# Fitting a helical minibinder to an AbrB/MazE/SpoVT family domain

This site posed a problem of mixed chemistry: a binder had to cover small, mostly nonpolar side chains while accommodating exposed backbone groups and nearby charges of both signs. The target was an AbrB/MazE/SpoVT family DNA-binding domain-containing protein from Halobacteria, and the binder was 78 residues long. All structures and binding effects described here were computed, and none were measured.

Target sequence: MSEDAGVVTISKNGSVTIPAEVREVLSVKDQEALLRLPHVEVAERSDGGSSDRVESAGIVKMSEEGVVVIPVEVRTLLGIKGEKTYIRLKNISVGKKLSGGDGSE

Starting binder: MLRMILLRYYRQAESILGERKFERFMDRFIDAAVQFYDIAKKYGVDPNADDENLDEDDPVVKEIRALFDGLIEEARNQ

Folding the sequences together gives this model.
Amino acid sequence: MSEDAGVVTISKNGSVTIPAEVREVLSVKDQEALLRLPHVEVAERSDGGSSDRVESAGIVKMSEEGVVVIPVEVRTLLGIKGEKTYIRLKNISVGKKLSGGDGSE
Amino acid sequence: MLRMILLRYYRQAESILGERKFERFMDRFIDAAVQFYDIAKKYGVDPNADDENLDEDDPVVKEIRALFDGLIEEARNQ
């Protein structure tokens, strides 16, 4: 099962919050998890002039608060290293729920 | 940054296997990714730190590379 997160803000350090509604659909609300992020692209606010360049971030760990860090190699390839800007995430899927160890699912 | 190692092996496995085989191999890769984060925790290393230096002599790096080198050999034998 995969989900698009649309346009999100990426910090200068590569941190991105996955929207809460996406986390609810993927059943990872309040849940540490490994996510597969196969589609990362720069999203600019101009008339849809997003880059044609798409990069995979591979497997990333998402905190219980929904925060992931986009690998620096991806940010460098996309030309956004060290910049606060907008990116588009598509086809997000859950690799594994890490459950914080409580196992009560 | 240890995360660079994970991404590089992910891309390597994808390149070796191609799209369809990589999708079938993904559960193996996810298991290795869990172990990667467990190894980082064992050594007290933040895998998301912005430190771009990678010391190949560091025990955490050696252990992670041993893990993924084995996984890559499995991928090549698919």
């Amino acid at each position: 099962m995969s989900e698009d997160a649309g346009v999100v803000t990426i910090s200068k350090n590569g941190s991105v919050t996955i929207p809460a509604e996406v986390r609810e659909v993927l059943s990872v609300k309040d849940q540490e998890a490994l996510l597969r992020l196969p589609h990362v692209e720069v999203a600019e606010r101009s008339d849809g002039g997003s880059s044609d360049r798409v990069e995979s971030a591979g497997i990333v760990k998402m905190s219980e608060e929904g925060v992931v860090v986009i690998p620096v190699e991806v940010r460098t390839l996309l030309g956004i290293k060290g910049e606060k800007t907008y990116i588009r995430l598509k086809n997000i899927s859950v690799g594994k729920k890490l459950s914080g160890g409580d196992g009560s699912e | 940054m240890l995360r660079m190692i994970l991404l590089r092996y992910y891309r390597q496995a994808e390149s070796i296997l191609g799209e369809r085989k990589f999708e079938r191999f993904m559960d193996r890769f996810i298991d290795a990714a869990v172990q990667f984060y467990d190894i980082a925790k064992k050594y007290g290393v933040d895998p998301n730190a912005d430190d771009e230096n990678l010391d190949e002599d560091d025990p955490v790096v050696k252990e992670i590379r041993a893990l993924f080198d084995g996984l890559i050999e499995e991928a090549r034998n698919q």

In the starting model, binder helix 1 laid R3, L7 and Y10 across target A57 to I59, V69 and P71, while binder M4 and R8 met E73 on a target helix. From binder helix 2, E23 paired with target R36, and F29 and I30 rested on target I59. Each mutant was made from the working design, meaning the best sequence up to that point.

## 1. D55T+E56D

Set against the starting binder, D55T+E56D came out equivalent in predicted binding. Neither loop position held a steady contact with the target before or after, which probably explains why removing one carboxylate and shortening its neighbour mattered little. The starting sequence remained the working design.

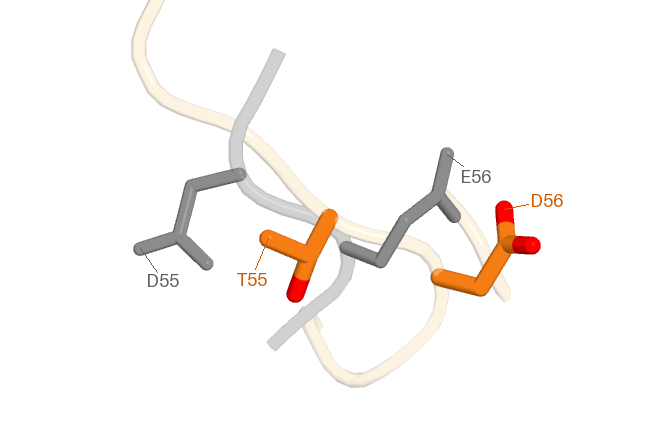
Binder D55T+E56D, with old side chains in gray and new ones in orange; target residues, blue in close-ups, were too distant to draw here. Each close-up shows one of several predicted models, with close polar atoms joined by dashes; the text goes by what most predictions agree on, which may be fewer bonds.

## 2. Y10H+E23L

The Y10H+E23L variant was predicted to bind the target worse. Binder Y10 had covered target G58 and I59 and hydrogen-bonded to target R36, the arginine that binder E23 held in a salt bridge. Histidine offers a smaller ring and leucine no charge, so either could have loosened this region. The mutant could not be placed reliably on the target, leaving that explanation tentative, and it was dropped.

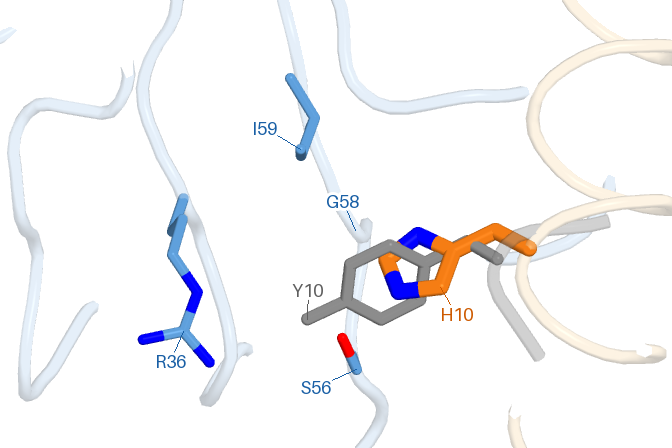
Binder Y10H with target R36, S56, G58 and I59.

## 3. L6I+I30T+V34I

Together, L6I+I30T+V34I sharply reduced predicted affinity and were not kept. On helix 1, binder L6 had only grazed target I59. On helix 2, I30 had sat against target I59, G95 and K96, and V34 against the same lysine. A smaller, polar threonine in that well-packed position was a plausible cause, but the mutations came together and gave no trustworthy bound model.

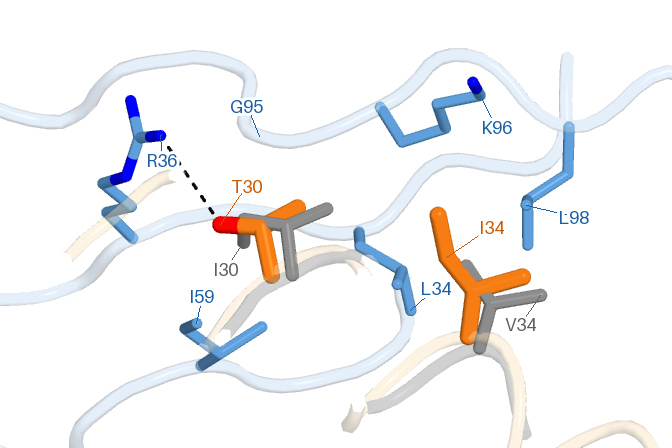
Binder I30T+V34I with target L34, R36, I59, G95, K96 and L98.

## 4. R3Q+N48Y

The R3Q+N48Y variant of this binder was predicted to bind more tightly than the working design. On helix 1, Q3 retained the arginine's hydrogen bond to the backbone of target V69 and its packing against target P71. In the binder loop, Y48 leaned on target V69 as asparagine had.

Unchanged partners did not explain the gain. An aromatic ring may have covered the valine better, or a neutral amide may have been cheaper to bury than a charge. Both mutations entered the working design.

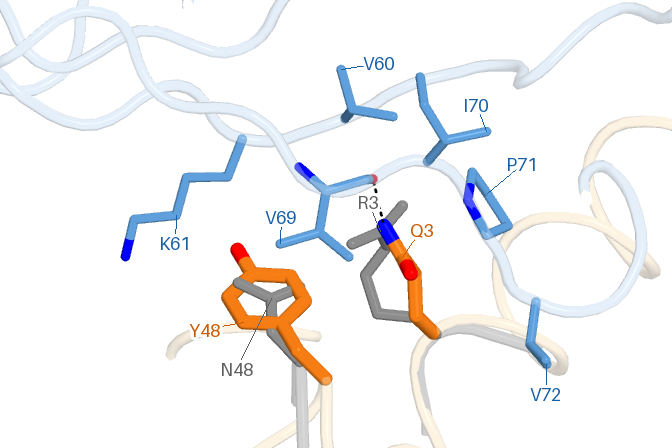
Binder R3Q+N48Y with target V60, K61 and V69 to V72.

## 5. Q3Y+L7I

The binder bearing Q3Y+L7I was modelled as engaging the target less tightly than the working design. Binder Y3 preserved the backbone hydrogen bond to target V69 and spread over target V60, V69 and P71, while I7 still met target A57 and P71. The contacts thus showed no obvious defect. The tyrosine's bulk or isoleucine's β-branching may have suited helix 1 poorly, and neither was retained.

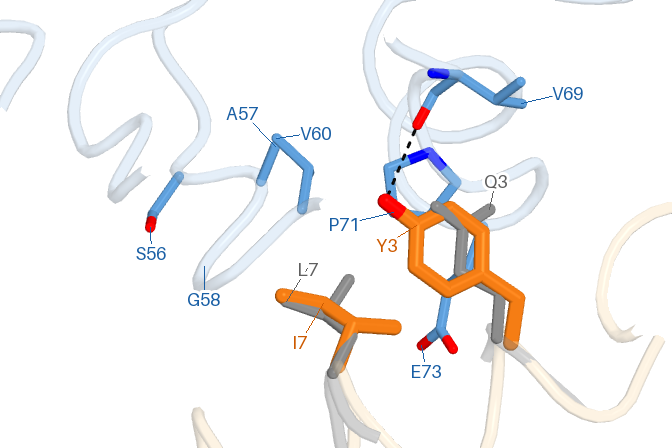
Binder Q3Y+L7I with target S56 to G58, V60, V69, P71 and E73.

## 6. L7N+R8Y+I30Q

Compared with the working design, L7N+R8Y+I30Q came out far worse in predicted binding. Binder N7 only brushed target A57, P71 and E73, and Y8 gave up the salt bridge to target E73. Binder Q30 stayed on target G95 and hydrogen-bonded to the backbone of target K96, but left target I59.

Elsewhere, the hydrogen bond from binder Q3 moved from the backbone of target V69 to that of I59. Binder R11 released the backbone of target S56, while binder Y48 and V34 found target K61 and L98, respectively. The new contacts apparently did not repay the lost nonpolar packing, and the mutant was discarded.

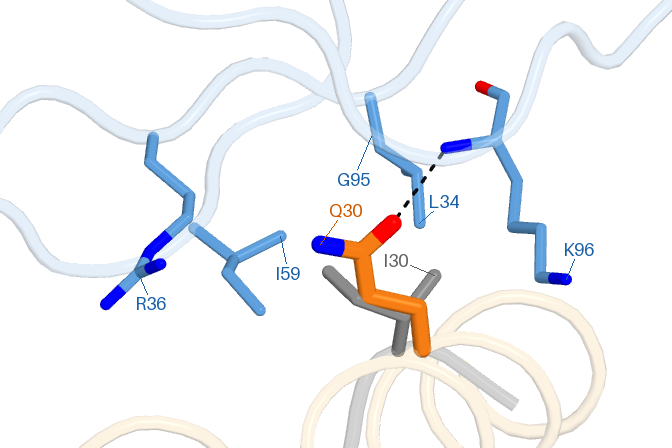
Binder I30Q with target L34, R36, I59, G95 and K96.

## 7. Q3N

The Q3N variant was expected to bind the target worse. Asparagine carries the same amide on a side chain one methylene shorter, and it merely skimmed target I59, V69 and P71, without glutamine's backbone hydrogen bond. This single mutation suggested that reach mattered at the start of helix 1, and Q3 stayed.

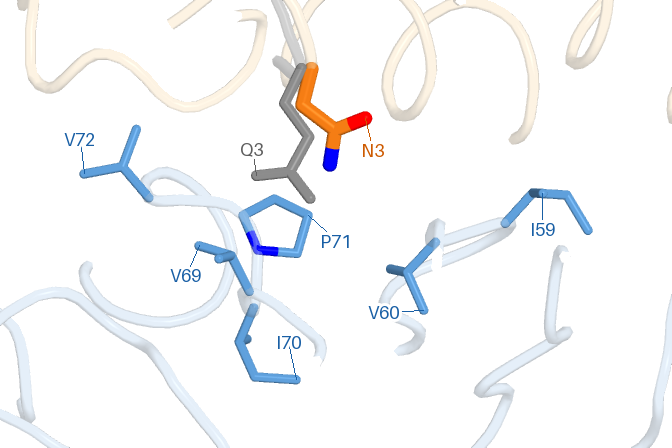
Binder Q3N with target I59, V60 and V69 to V72.

## 8. R8Y

The R8Y substitution was about neutral for predicted affinity. The salt bridge from this helix 1 position to target E73 disappeared, and tyrosine found no lasting partner. The pair therefore seemed dispensable, as salt bridges often are when water competes for both charges. R8Y alone also could not account for the loss in mutant 6. The working design kept R8.

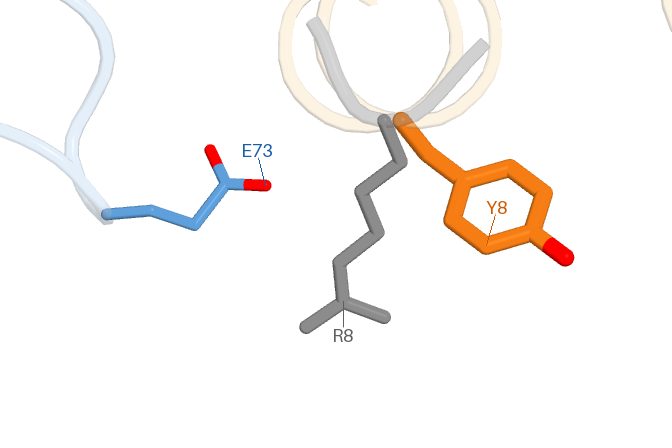
Binder R8Y with target E73.

## 9. F22I+F29Y+I30Y

With F22I+F29Y+I30Y, all on helix 2, the binder was predicted to bind less tightly than the working design. Binder position 22 remained at the fringe of target R36, and Y29 stayed on target I59, which binder M26 now also reached. Binder Y30 kept target I59 and G95 but exchanged target K96 for L34. A large ring may have fitted less well than isoleucine, although the contacts singled out no cause. The set was dropped.

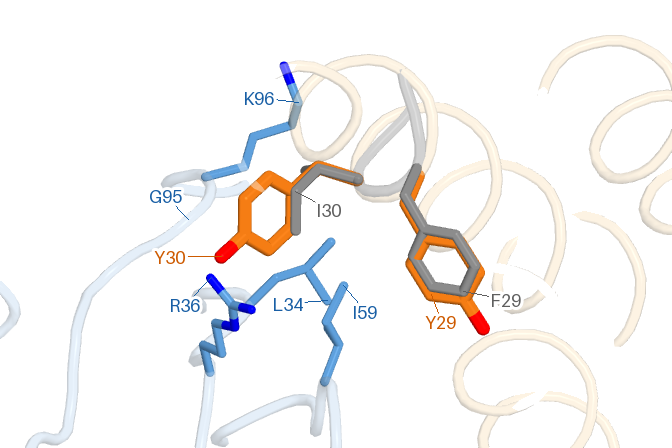
Binder F29Y+I30Y with target L34, R36, I59, G95 and K96.

## 10. Y10S+I30L+D50W

The binder carrying Y10S+I30L+D50W was computed to engage the target less tightly than the working design, which stood unchanged. Binder S10 held none of the tyrosine's contacts with target R36, G58 and I59. Binder L30 traded target K96 for L34, and in the loop W50 lost the aspartate's glancing contact with target V72. Removing the ring from the target strand looked the likeliest cost, though it was not isolated.

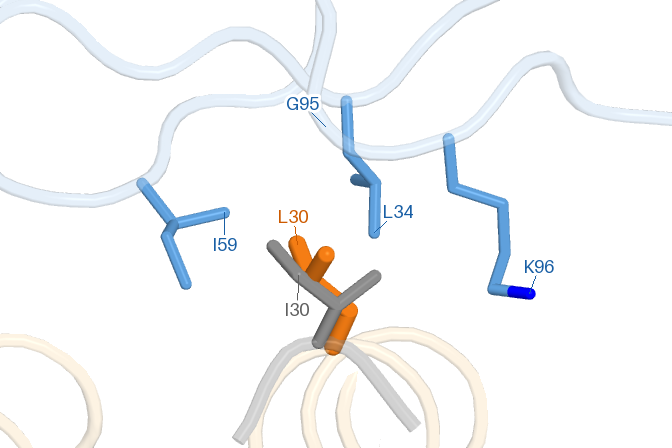
Binder I30L with target L34, I59, G95 and K96.

## 11. Y10K

Relative to the working design, Y10K was far worse in predicted binding and was rejected. Lysine still lay on target G58 but lost target I59 and the hydrogen bond to target R36. The disturbance spread along helix 1: binder L7 left target A57, and binder R11 let go of target E55 and S56. A flexible chain was probably a poor replacement for a flat ring, especially when it brought positive charge near an arginine.

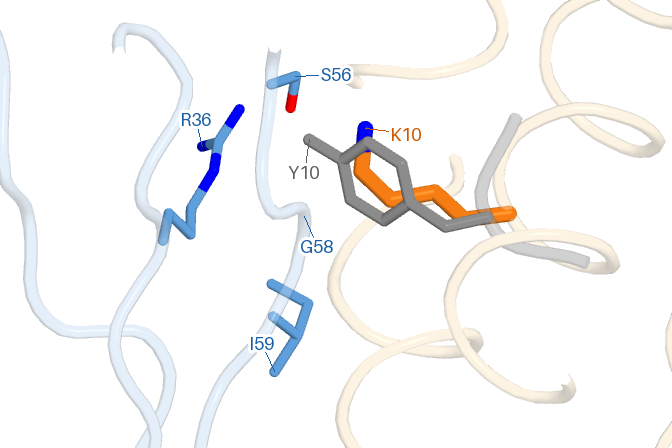
Binder Y10K with target R36, S56, G58 and I59.

## 12. L6F+E23Q

The L6F+E23Q variant was predicted to bind far worse. Binder F6 now pressed on target I59, while Q23 reduced the salt bridge with target R36 to a hydrogen bond. Binder Y10 lost its own bond to that arginine, and M1 left target V72, although binder D50 and R8 gained packing on target V72 and E73, respectively. Either the missing charge or a wedging effect of the new ring could have been responsible. Neither mutation was kept.

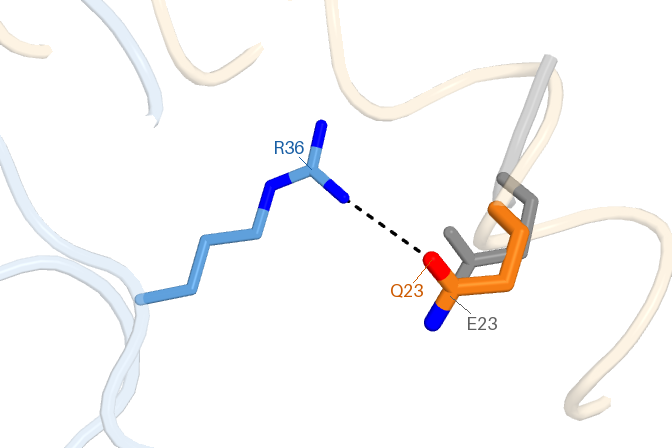
Binder E23Q with target R36.

## 13. L7N

The L7N substitution reduced predicted affinity and was set aside. Asparagine retained target P71 but lost target A57. Binder Y10 also lost its hydrogen bond to target R36, and binder R11 lost a salt bridge that it made with target E73 in the working design. A small polar amide seemed ill suited to this alanine and proline surface. The loss was milder than in mutant 6, suggesting that I30Q, or the combination, had added a penalty there.

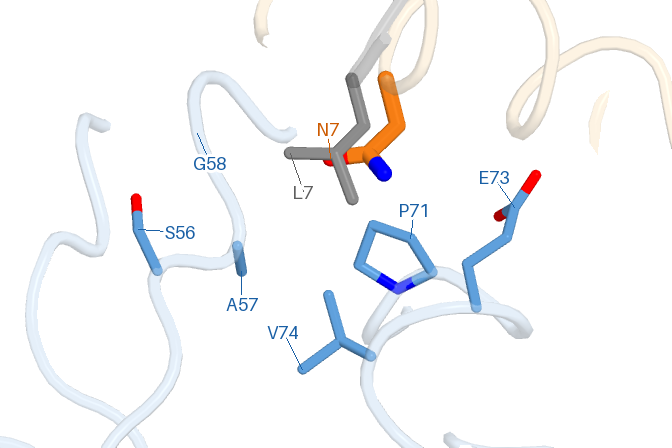
Binder L7N with target S56 to G58, P71, E73 and V74.

## 14. M4E

The binder bearing M4E was predicted to engage the target more tightly than the working design. On helix 1, methionine had simply rested against target E73. Glutamate instead lay against target P71 and V72 and hydrogen-bonded to the backbone of target V72 and E73.

Those residues begin a target helix, where backbone NH groups lack their usual partners. The carboxylate probably capped that helix, gaining enough to outweigh the like charge of target E73 nearby. M4E joined the working design.

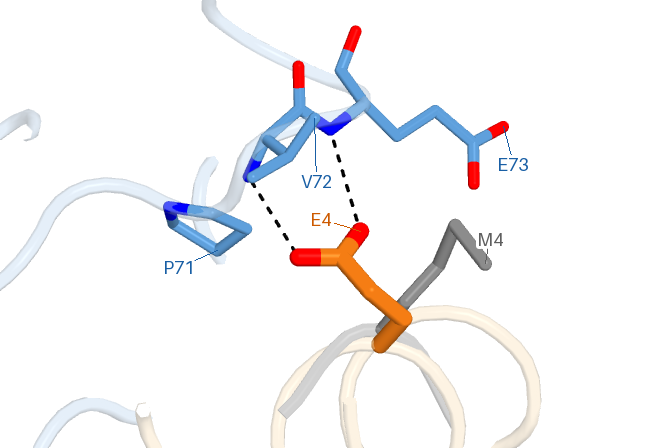
Binder M4E with target P71, V72 and E73.

## 15. L7F+Y10F+N53G

Against the working design, L7F+Y10F+N53G came out better in predicted binding. Binder F7 kept target A57 and P71 and extended to target E73 and V74. Binder F10 still covered target G58 and I59, without a hydroxyl for target R36. Loop position 53 had no steady target partner in either form, and binder R11 lost its links to target E55 and S56.

Broader nonpolar packing may have outweighed the lost polar contacts, but no mutation could be credited alone. All three were carried forward.

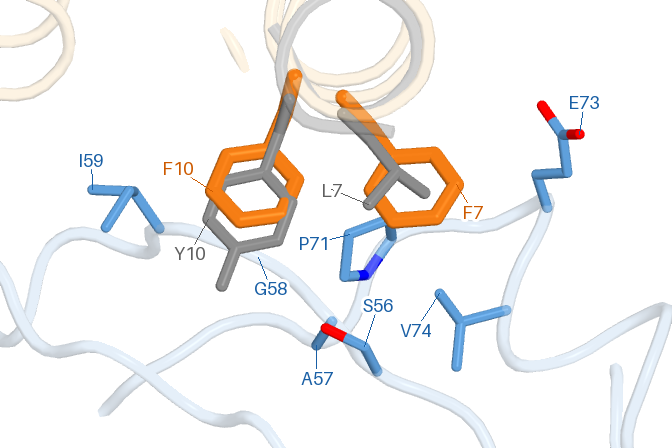
Binder L7F+Y10F with target S56 to I59, P71, E73 and V74.

## 16. Q3A+E4T+F7E

The Q3A+E4T+F7E variant was predicted to bind far worse and was not adopted. Binder A3 no longer reached target V69 or P71, and T4 touched target E73 without the capping hydrogen bonds. Binder E7 put a carboxylate against nonpolar target P71 and V74, close to the like charge of target E73. Binder M1 gained target P71, and R11 switched from target E73 back to E55 and S56, but these adjustments apparently could not compensate.

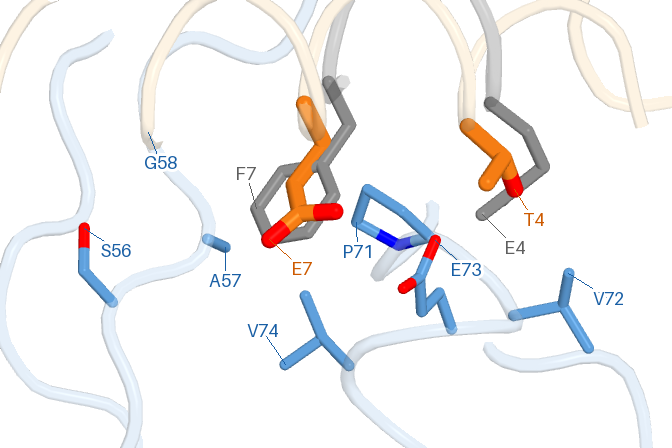
Binder E4T+F7E with target S56 to G58 and P71 to V74.

## What this target wants from a binder

The best design was mutant 15, which carried R3Q+M4E+L7F+Y10F+N48Y+N53G. It was predicted to bind far better than the starting sequence, and its interface was modelled with confidence.

Final binder: MLQEILFRYFRQAESILGERKFERFMDRFIDAAVQFYDIAKKYGVDPYADDEGLDEDDPVVKEIRALFDGLIEEARNQ

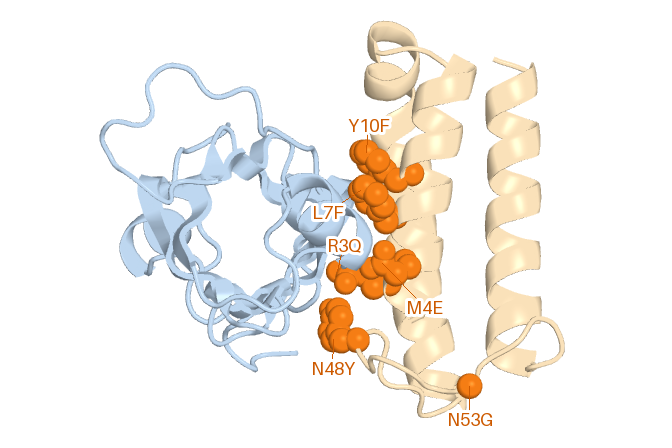
The final complex, with the target in pale blue, the binder in pale orange and side chains that differ from the start as orange spheres.

The predictions favored a first helix that satisfied the target's backbone at its tip and supplied aromatic packing further along. Glutamine at binder position 3 reached the backbone of target V69, and glutamate at position 4, the only gain isolated by a single mutation, met the helix beginning at target V72. Position 7 was best served by a large nonpolar residue over target A57 and P71. Position 10 favored a six-membered aromatic ring over target G58 and I59, with the hydroxyl apparently optional.

On helix 2, the favored designs kept binder E23 opposite target R36, F29 and I30 on target I59, and Y37 against target L34 and K61, while loop residue Y48 covered target V69. Every replacement of binder I30 fared worse, though always alongside other mutations, and Y37 was never varied. Binder positions 8, 55 and 56 tolerated the changes tried.

The predictions argued against short side chains at binder position 3 and against small polar or charged residues at positions 7 and 10. A carboxylate appeared welcome where it met backbone NH groups or an arginine, and unwelcome on the target's nonpolar surface.